A binder for this site on an AB hydrolase-1 domain-containing protein has to cover greasy helix and strand surfaces while satisfying the backbone polar groups and charged side chains among them. Burying hydrocarbon is favorable, but stripping water from a polar group is costly unless it finds a new partner. All structures and outcomes here come from computation, and none is an experimental measurement.

Target sequence: MQISEQLYTEHRINVNGLNIHYTDWGNPDLPHMFLAHGSVANAFYWDLVAPDFRDKYHIVAVTARGRAKSDYATDGSYETEDYVQDFRELTLALGMDKLTYIGQSMGGKIGMTYAAVYPDQVERMVLVDIGGEGTGAPSGDPKEVSPRGLQ

Starting binder, a 72-residue minibinder: MLIVYLLNEASFDADPDEIASLKTLEDLAAYYGIGDAGLDLLKERYPDVDISVGTEASIESLKAAIREAEER

In silico complex, binder last:
């Protein structure tokens, strides 16, 4: 187990029958900010961003199902609604009743649906790096890099 | 609510003129394939939507977008 003792801690939580990885940037009493990466990325996409904002927000960065340290959905459940329910259960389990949602690429697509289904939870939404993105499991190929990611 | 988005033209095959044409919540919903019921809910929750289109995705522009959202 590898823990960053400086800026964030790593966690996994069972939601919808999957163990979903996330990073927690501390300060849990501050307003909540939820960061959702794109189709070829993971929670660590935000590593150069979160330090600038963790003094004002409790930041949680999720790793979506089928990526990196999060479980794969072996039944092939990779529709936008599946990601939305993962994120809903995760954020409620962490007490994030109100949040600012930051979504990159696929995370932005998920965010739009999330805000439509759970509008009372999403106080603000920032969508970044929008373009042709897939929501399905990546090819299963870890060689796909976050091509325009911050790391 | 503030919605800010960035397009990195080197990252996508997307037509930059199409992305720059996204001016309203309706435009975003159509782009993401959100149906009429979902759009109605978004309009009820977010009656005022600000959309900014950048031309370069970078760490600094992403941070700037987040800071701009904080000011609203």

The binder's strand 1 lies along target Leu127 and Asp129, helices 2 and 3 cover target Met112 to Pro119, and helix 4 reaches target Leu48 to Tyr57. Each design mutates the current lead, initially this starting binder, and is compared with it.

## Design 1: positions 6 and 28

Mutating leucine 6 to arginine and leucine 28 to arginine is predicted to destabilize the complex severely. Binder Leu6 shares a backbone hydrogen bond with target Asp129, and binder Leu28 grazes target Met112. The mutant has no reliable placement, perhaps because charges suit these surroundings poorly.

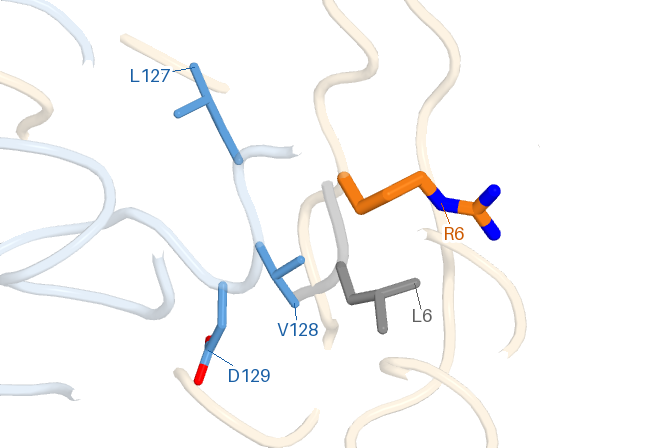
Leucine 6 to arginine beside target Leu127, Val128 and Asp129, with the old side chain gray, the new one orange and target residues blue. Only one of the repeated predictions is pictured each time, with dashes for its possible hydrogen bonds; some don't hold up in repeat predictions, and the text doesn't count them.

## Design 2: positions 12, 28 and 70

Phenylalanine 12 to tyrosine, leucine 28 to asparagine and glutamate 70 to glutamine are together expected to hurt. The binder shifts, and position 12 loses its packing on target Asp129 to Gly131. Uncharged Gln70 keeps target Tyr57 but gives up Phe53 and the salt bridge to Lys56. Either loss could contribute.

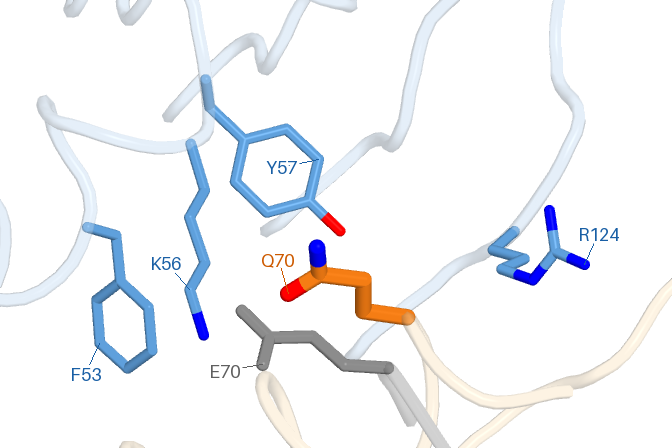
Glutamate 70 to glutamine near target Phe53, Lys56 and Tyr57.

## Design 3: positions 1, 7 and 34

With methionine 1 to aspartate, leucine 7 to phenylalanine and isoleucine 34 to histidine, strong destabilization is predicted. In the current lead, Met1 rests on target Glu123 and Arg124, Leu7 brushes target Ile130, and Ile34 covers target Met112. Added polarity may be responsible, but the mutant's position is too uncertain to tell.

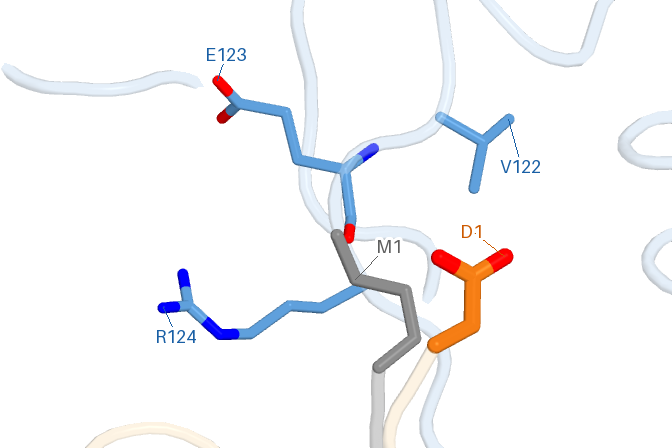
Methionine 1 to aspartate beside target Val122, Glu123 and Arg124.

## Design 4: positions 34 and 59

Isoleucine 34 to leucine and isoleucine 59 to leucine leave predicted stability essentially unchanged. Binder residue 34 moves from target Met112 to Thr113 and Ala116, while residue 59 keeps target Leu48 and releases Leu150. Both remain hydrophobic, which apparently suffices. The starting binder stays the current lead.

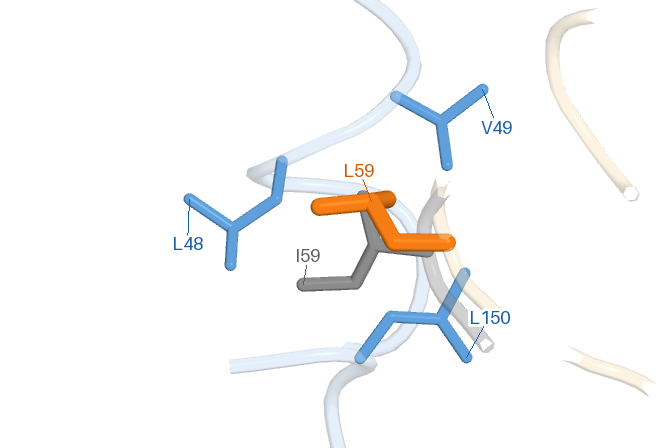
Isoleucine 59 to leucine among target Leu48, Val49 and Leu150.

## Design 5: positions 59, 69 and 70

Combining isoleucine 59 to valine, alanine 69 to isoleucine and glutamate 70 to arginine is predicted to stabilize the complex. Binder Val59 retains target Leu48 and Leu150 and adds Gln151. Where alanine hardly reached, Ile69 packs on target Arg124 and Val126, with a backbone hydrogen bond to Arg124. Arg70 lies against target Lys56 and Tyr57, without the old salt bridge. The credit cannot be divided, and all three mutations enter the current lead.

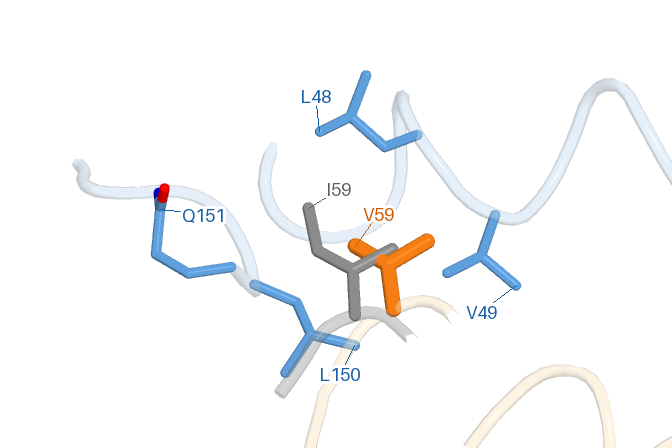
Isoleucine 59 to valine with target Leu48, Leu150 and Gln151.

## Design 6: positions 22, 32 and 42

Leucine 22 to phenylalanine, tyrosine 32 to tryptophan and leucine 42 to lysine are expected to hurt badly. Binder Leu22 only skims target Ile130, but Tyr32 nestles among target Gly108, Lys109, Met112, Leu127 and Ile130, and Leu42 covers target Ala115 and Ala116. No dependable arrangement emerges; a larger ring may crowd the first patch, and a charge may mismatch the second.

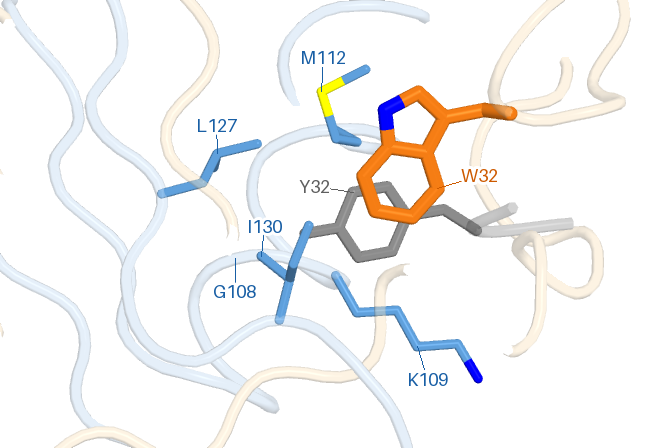
Tyrosine 32 to tryptophan, overlaid on the earlier design's pose, near target Lys109, Met112 and Leu127.

## Design 7: positions 6 and 69

Predicted stability falls with leucine 6 to isoleucine and isoleucine 69 to aspartate. Binder residue 6 keeps target Ile130 but loses Leu127. Asp69 gains a salt bridge to target Arg124, yet drops the backbone hydrogen bond and the packing on target Val126. The ion pair seems insufficient to repay these losses.

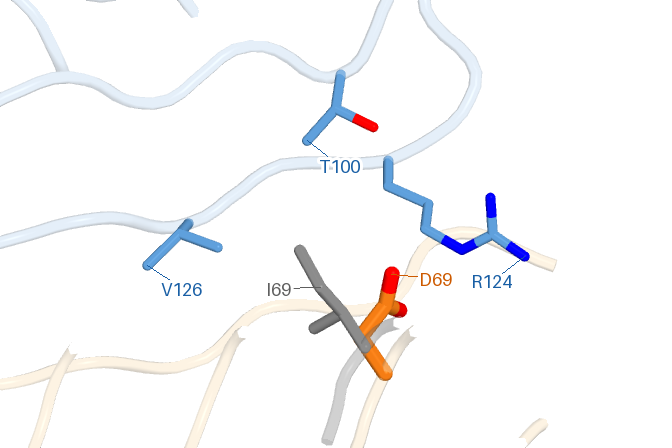
Isoleucine 69 to aspartate beside target Arg124 and Val126.

## Design 8: positions 41 and 46

Changing leucine 41 to tyrosine and tyrosine 46 to valine is predicted to destabilize the complex. Binder Tyr41 finds target Pro142 and Lys143. However, Val46 loses tyrosine's hydrogen bond to the target Val122 backbone and only brushes target Ala115, Ala116 and Pro119, suggesting that valine is too short here.

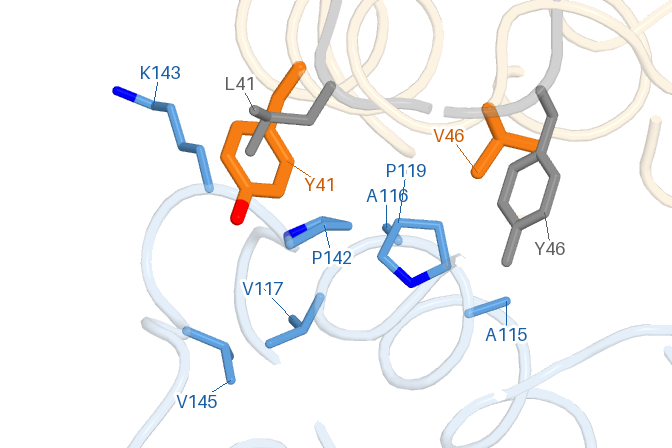
Tyrosine 46 to valine and leucine 41 to tyrosine, with the old binder overlaid on the new pose, near target Ala115, Pro119, Pro142 and Lys143.

## Design 9: positions 25 and 70

Leucine 25 to lysine, paired with arginine 70 to glutamate, is expected to hurt greatly. Binder Glu70 recovers the salt bridge to target Lys56 and hydrogen-bonds to target Tyr57, but the binder shifts and loses packing on target Ile130 and Gly108. Lys25 lacks leucine's light touch on target Met112. An attractive local charge pair does not guarantee a better overall fit.

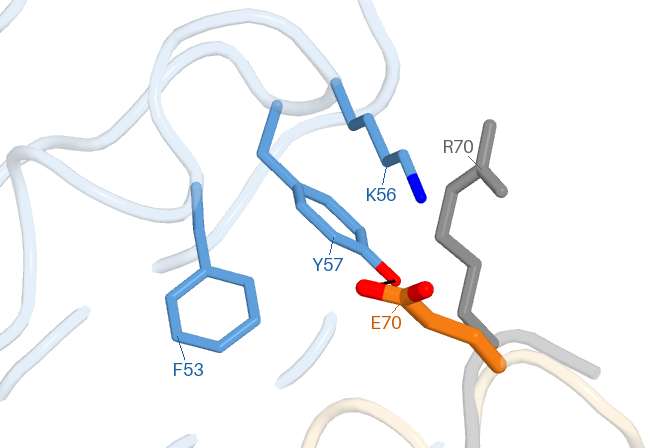
Arginine 70 to glutamate near target Lys56 and Tyr57.

## Design 10: positions 5 and 31

Little change in stability is predicted for tyrosine 5 to alanine with tyrosine 31 to arginine. Binder residue 5 loses its backbone hydrogen bond to target Leu127, while binder Leu2 gains one to target Met125. Arg31 keeps target Gly131, adds Ile130 and pairs its backbone with Gly132. Gains may offset losses, and neither mutation is kept.

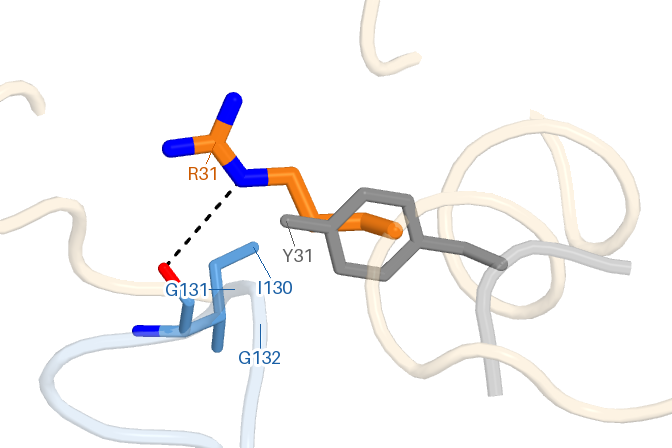
Tyrosine 31 to arginine beside target Ile130, Gly131 and Gly132.

## Design 11: positions 25 and 59

Leucine 25 to phenylalanine and valine 59 to alanine are expected neither to help nor to hurt. Binder Phe25 has no persistent partner, and Ala59 only grazes the target Leu48 and Leu150 that valine covered. Bulk at position 59 appears dispensable, but the current lead stands.

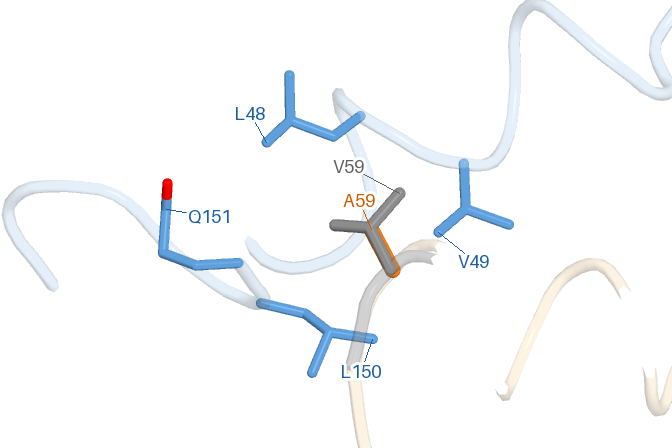
Valine 59 to alanine among target Leu48, Val49, Leu150 and Gln151.

## Design 12: positions 42 and 70

Together, leucine 42 to valine and arginine 70 to leucine are predicted to destabilize the complex. The shorter binder Val42 holds target Ala116 but no longer reaches Ala115. Leu70 trades target Lys56 for Phe53 while keeping Tyr57. Lost reach at either position could explain the decline.

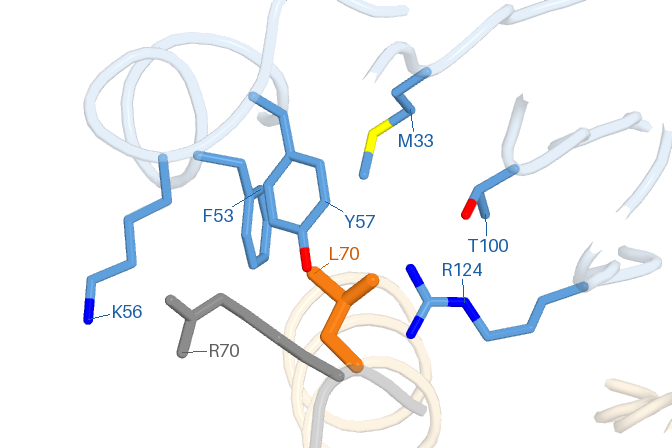
Arginine 70 to leucine near target Phe53, Lys56 and Tyr57.

## Design 13: positions 3 and 8

Isoleucine 3 to leucine with asparagine 8 to threonine has no appreciable effect on predicted stability. Binder residue 3 keeps its backbone hydrogen bond to target Met125, an interaction either residue can make. Thr8 loses asparagine's hydrogen bond to the target Ile130 backbone and loosens from target Asp129, apparently at little cost. Neither mutation is retained.

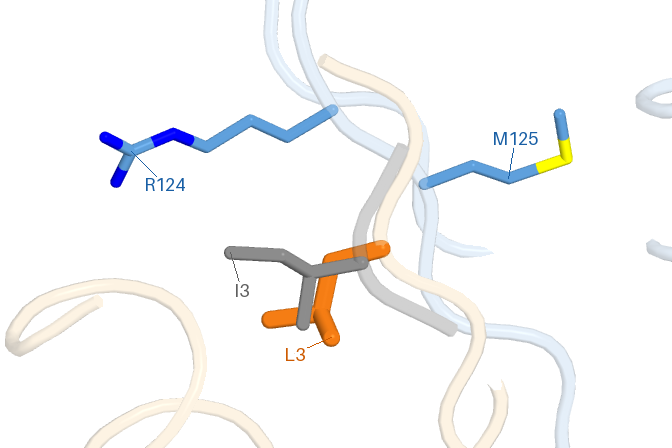
Isoleucine 3 to leucine beside target Arg124 and Met125.

## Design 14: positions 8, 25 and 57

Asparagine 8 to serine, leucine 25 to histidine and alanine 57 to proline are expected to hurt. Binder Ser8 loses the bond that threonine also lost, so that alone is an unlikely cause. His25 makes no lasting contact. Pro57 packs closer to target Val128 and Asp129, but binder Leu6 and Ile19 leave target Ile130, which may matter more.

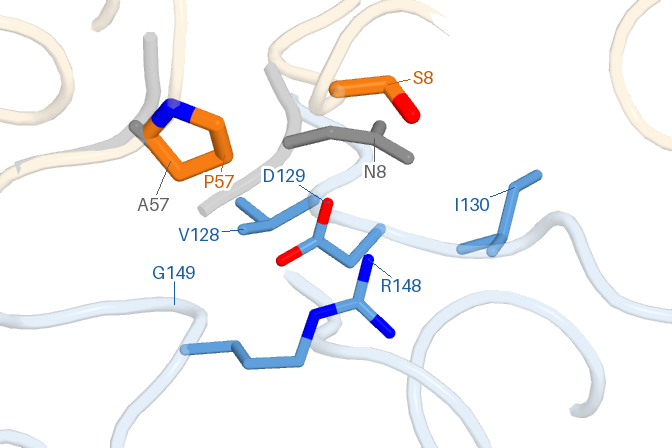
Alanine 57 to proline and asparagine 8 to serine around target Val128, Asp129 and Ile130.

## Design 15: positions 31 and 38

Tyrosine 31 to lysine and glycine 38 to valine are expected to help. Binder Lys31 gives up target Gly131, while Val38 supplies a side chain that packs on target Thr113. Binder Arg45 and Tyr46 gain hydrogen bonds to the backbone of target Ala116 and Ala115, respectively. Better seating of helix 3 is a plausible cause, though neither mutation is tested alone. Both join the current lead.

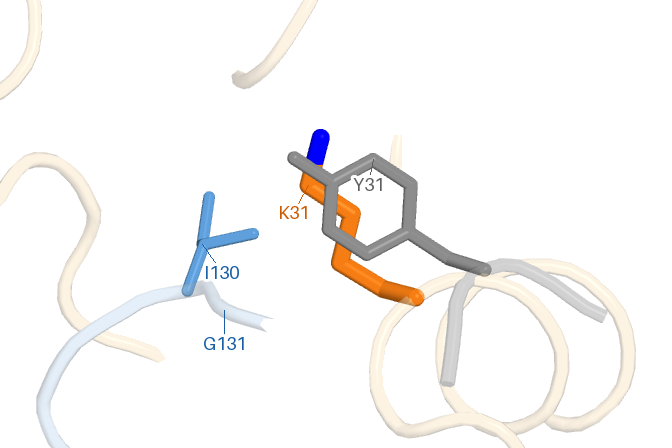
Tyrosine 31 to lysine, with the old binder overlaid on the new pose, near target Ile130 and Gly131.

## Design 16: positions 8, 19 and 57

The mutations asparagine 8 to aspartate, isoleucine 19 to threonine and alanine 57 to glutamate are predicted to destabilize the complex. Binder Asp8 puts a negative charge near target Asp129, where repulsion is likely. Neither Thr19 nor Glu57 holds a target contact, and helix 4 loses target Leu150.

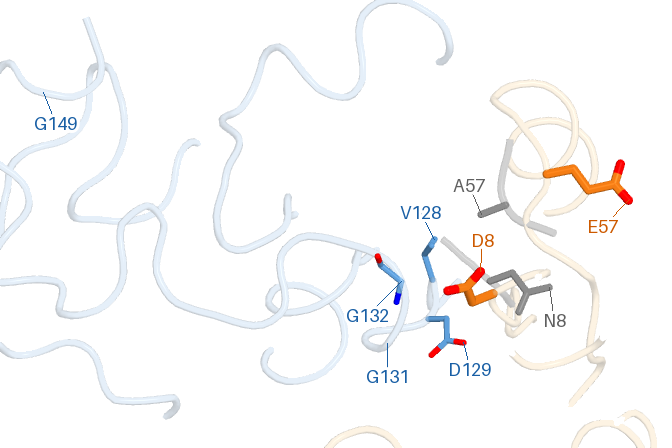
Asparagine 8 to aspartate and alanine 57 to glutamate near target Val128 and Asp129.

## Design 17: positions 29, 58 and 63

A large loss of stability is predicted for alanine 29 to serine, serine 58 to alanine and lysine 63 to leucine. The first two remove only glancing contacts with target Met112 and Leu150. Binder Lys63, however, lays its hydrocarbon stem on target Val49 and Phe53 and forms a salt bridge with target Asp52. Leucine does neither, making it the likeliest cause.

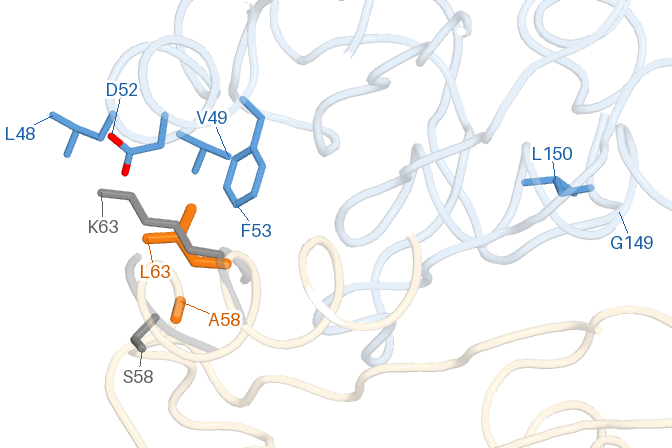
Lysine 63 to leucine and serine 58 to alanine near target Val49, Asp52, Phe53 and Leu150.

## Design 18: positions 32, 46 and 62

Tyrosine 32 to phenylalanine, tyrosine 46 to phenylalanine and leucine 62 to isoleucine leave predicted stability about level. Binder Phe32 still packs on target Lys109, Met112 and Leu127. Phe46 keeps target Ala115 and Pro119 without the hydrogen bond, suggesting that the rings matter more than their hydroxyls. Ile62 keeps target Trp46 and Val49, exchanging Leu150 for Val128. The current lead is unchanged.

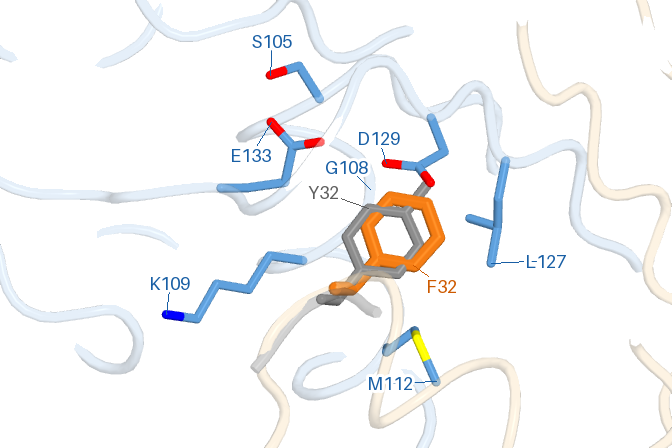
Tyrosine 32 to phenylalanine among target Gly108, Lys109, Met112 and Leu127.

## Design 19: positions 57, 59 and 66

Alanine 57 to glutamate, valine 59 to asparagine and isoleucine 66 to valine are predicted to destabilize the complex sharply. Binder Glu57 again finds no partner. Asn59 leaves target Leu48 and Leu150 for Val49; since alanine is tolerated there, polarity is more suspect than lost packing. Val66 keeps target Phe53 but falls short of Ile102.

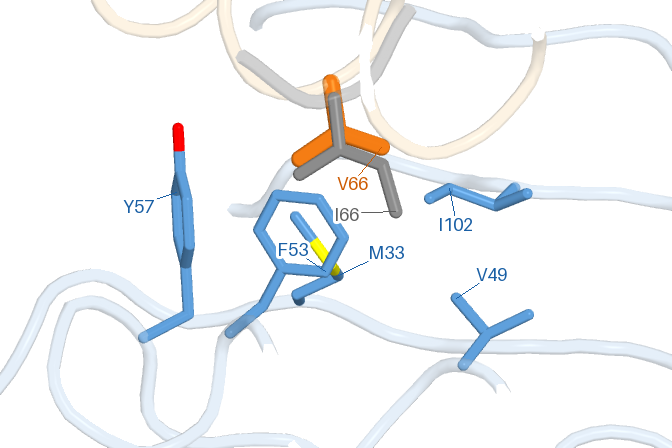
Isoleucine 66 to valine near target Phe53 and Ile102.

## What this target wants

The best binder overall is design 15, predicted to form a much more stable complex than the start. It carries Lys31, Val38, Val59, Ile69 and Arg70.

Final sequence: MLIVYLLNEASFDADPDEIASLKTLEDLAAKYGIGDAVLDLLKERYPDVDISVGTEASVESLKAAIREIRER

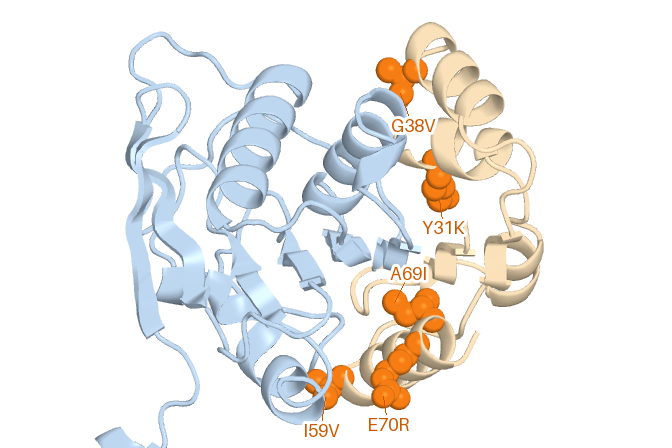
The final complex, with the target pale blue, the binder pale orange and side chains that differ from the start as orange spheres.

The predictions favor a binder strand whose residues 2, 4 and 6 pair their backbones with target Met125, Leu127 and Asp129. Around target Met112 to Pro119, they favor tyrosine or phenylalanine at binder positions 32 and 46, with nonpolar side chains at 28, 34, 38 and 42.

On helix 4, the favored pattern is a nonpolar residue at 59, leucine or isoleucine at 62 against target Trp46 and Val49, and isoleucines at 66 and 69 reaching target Ile102 and Val126. Binder Lys63 supplies both packing and a charge partner for target Asp52, while Arg70 lies on target Tyr57 despite the like charge of target Lys56.

The predictions disfavor charged or polar replacements on the hydrophobic patches, acids near target Asp129, tryptophan at binder position 32, and shorter side chains at 42, 46, 63 and 66. Because the mutations come in groups, each of these single-position preferences remains an inference.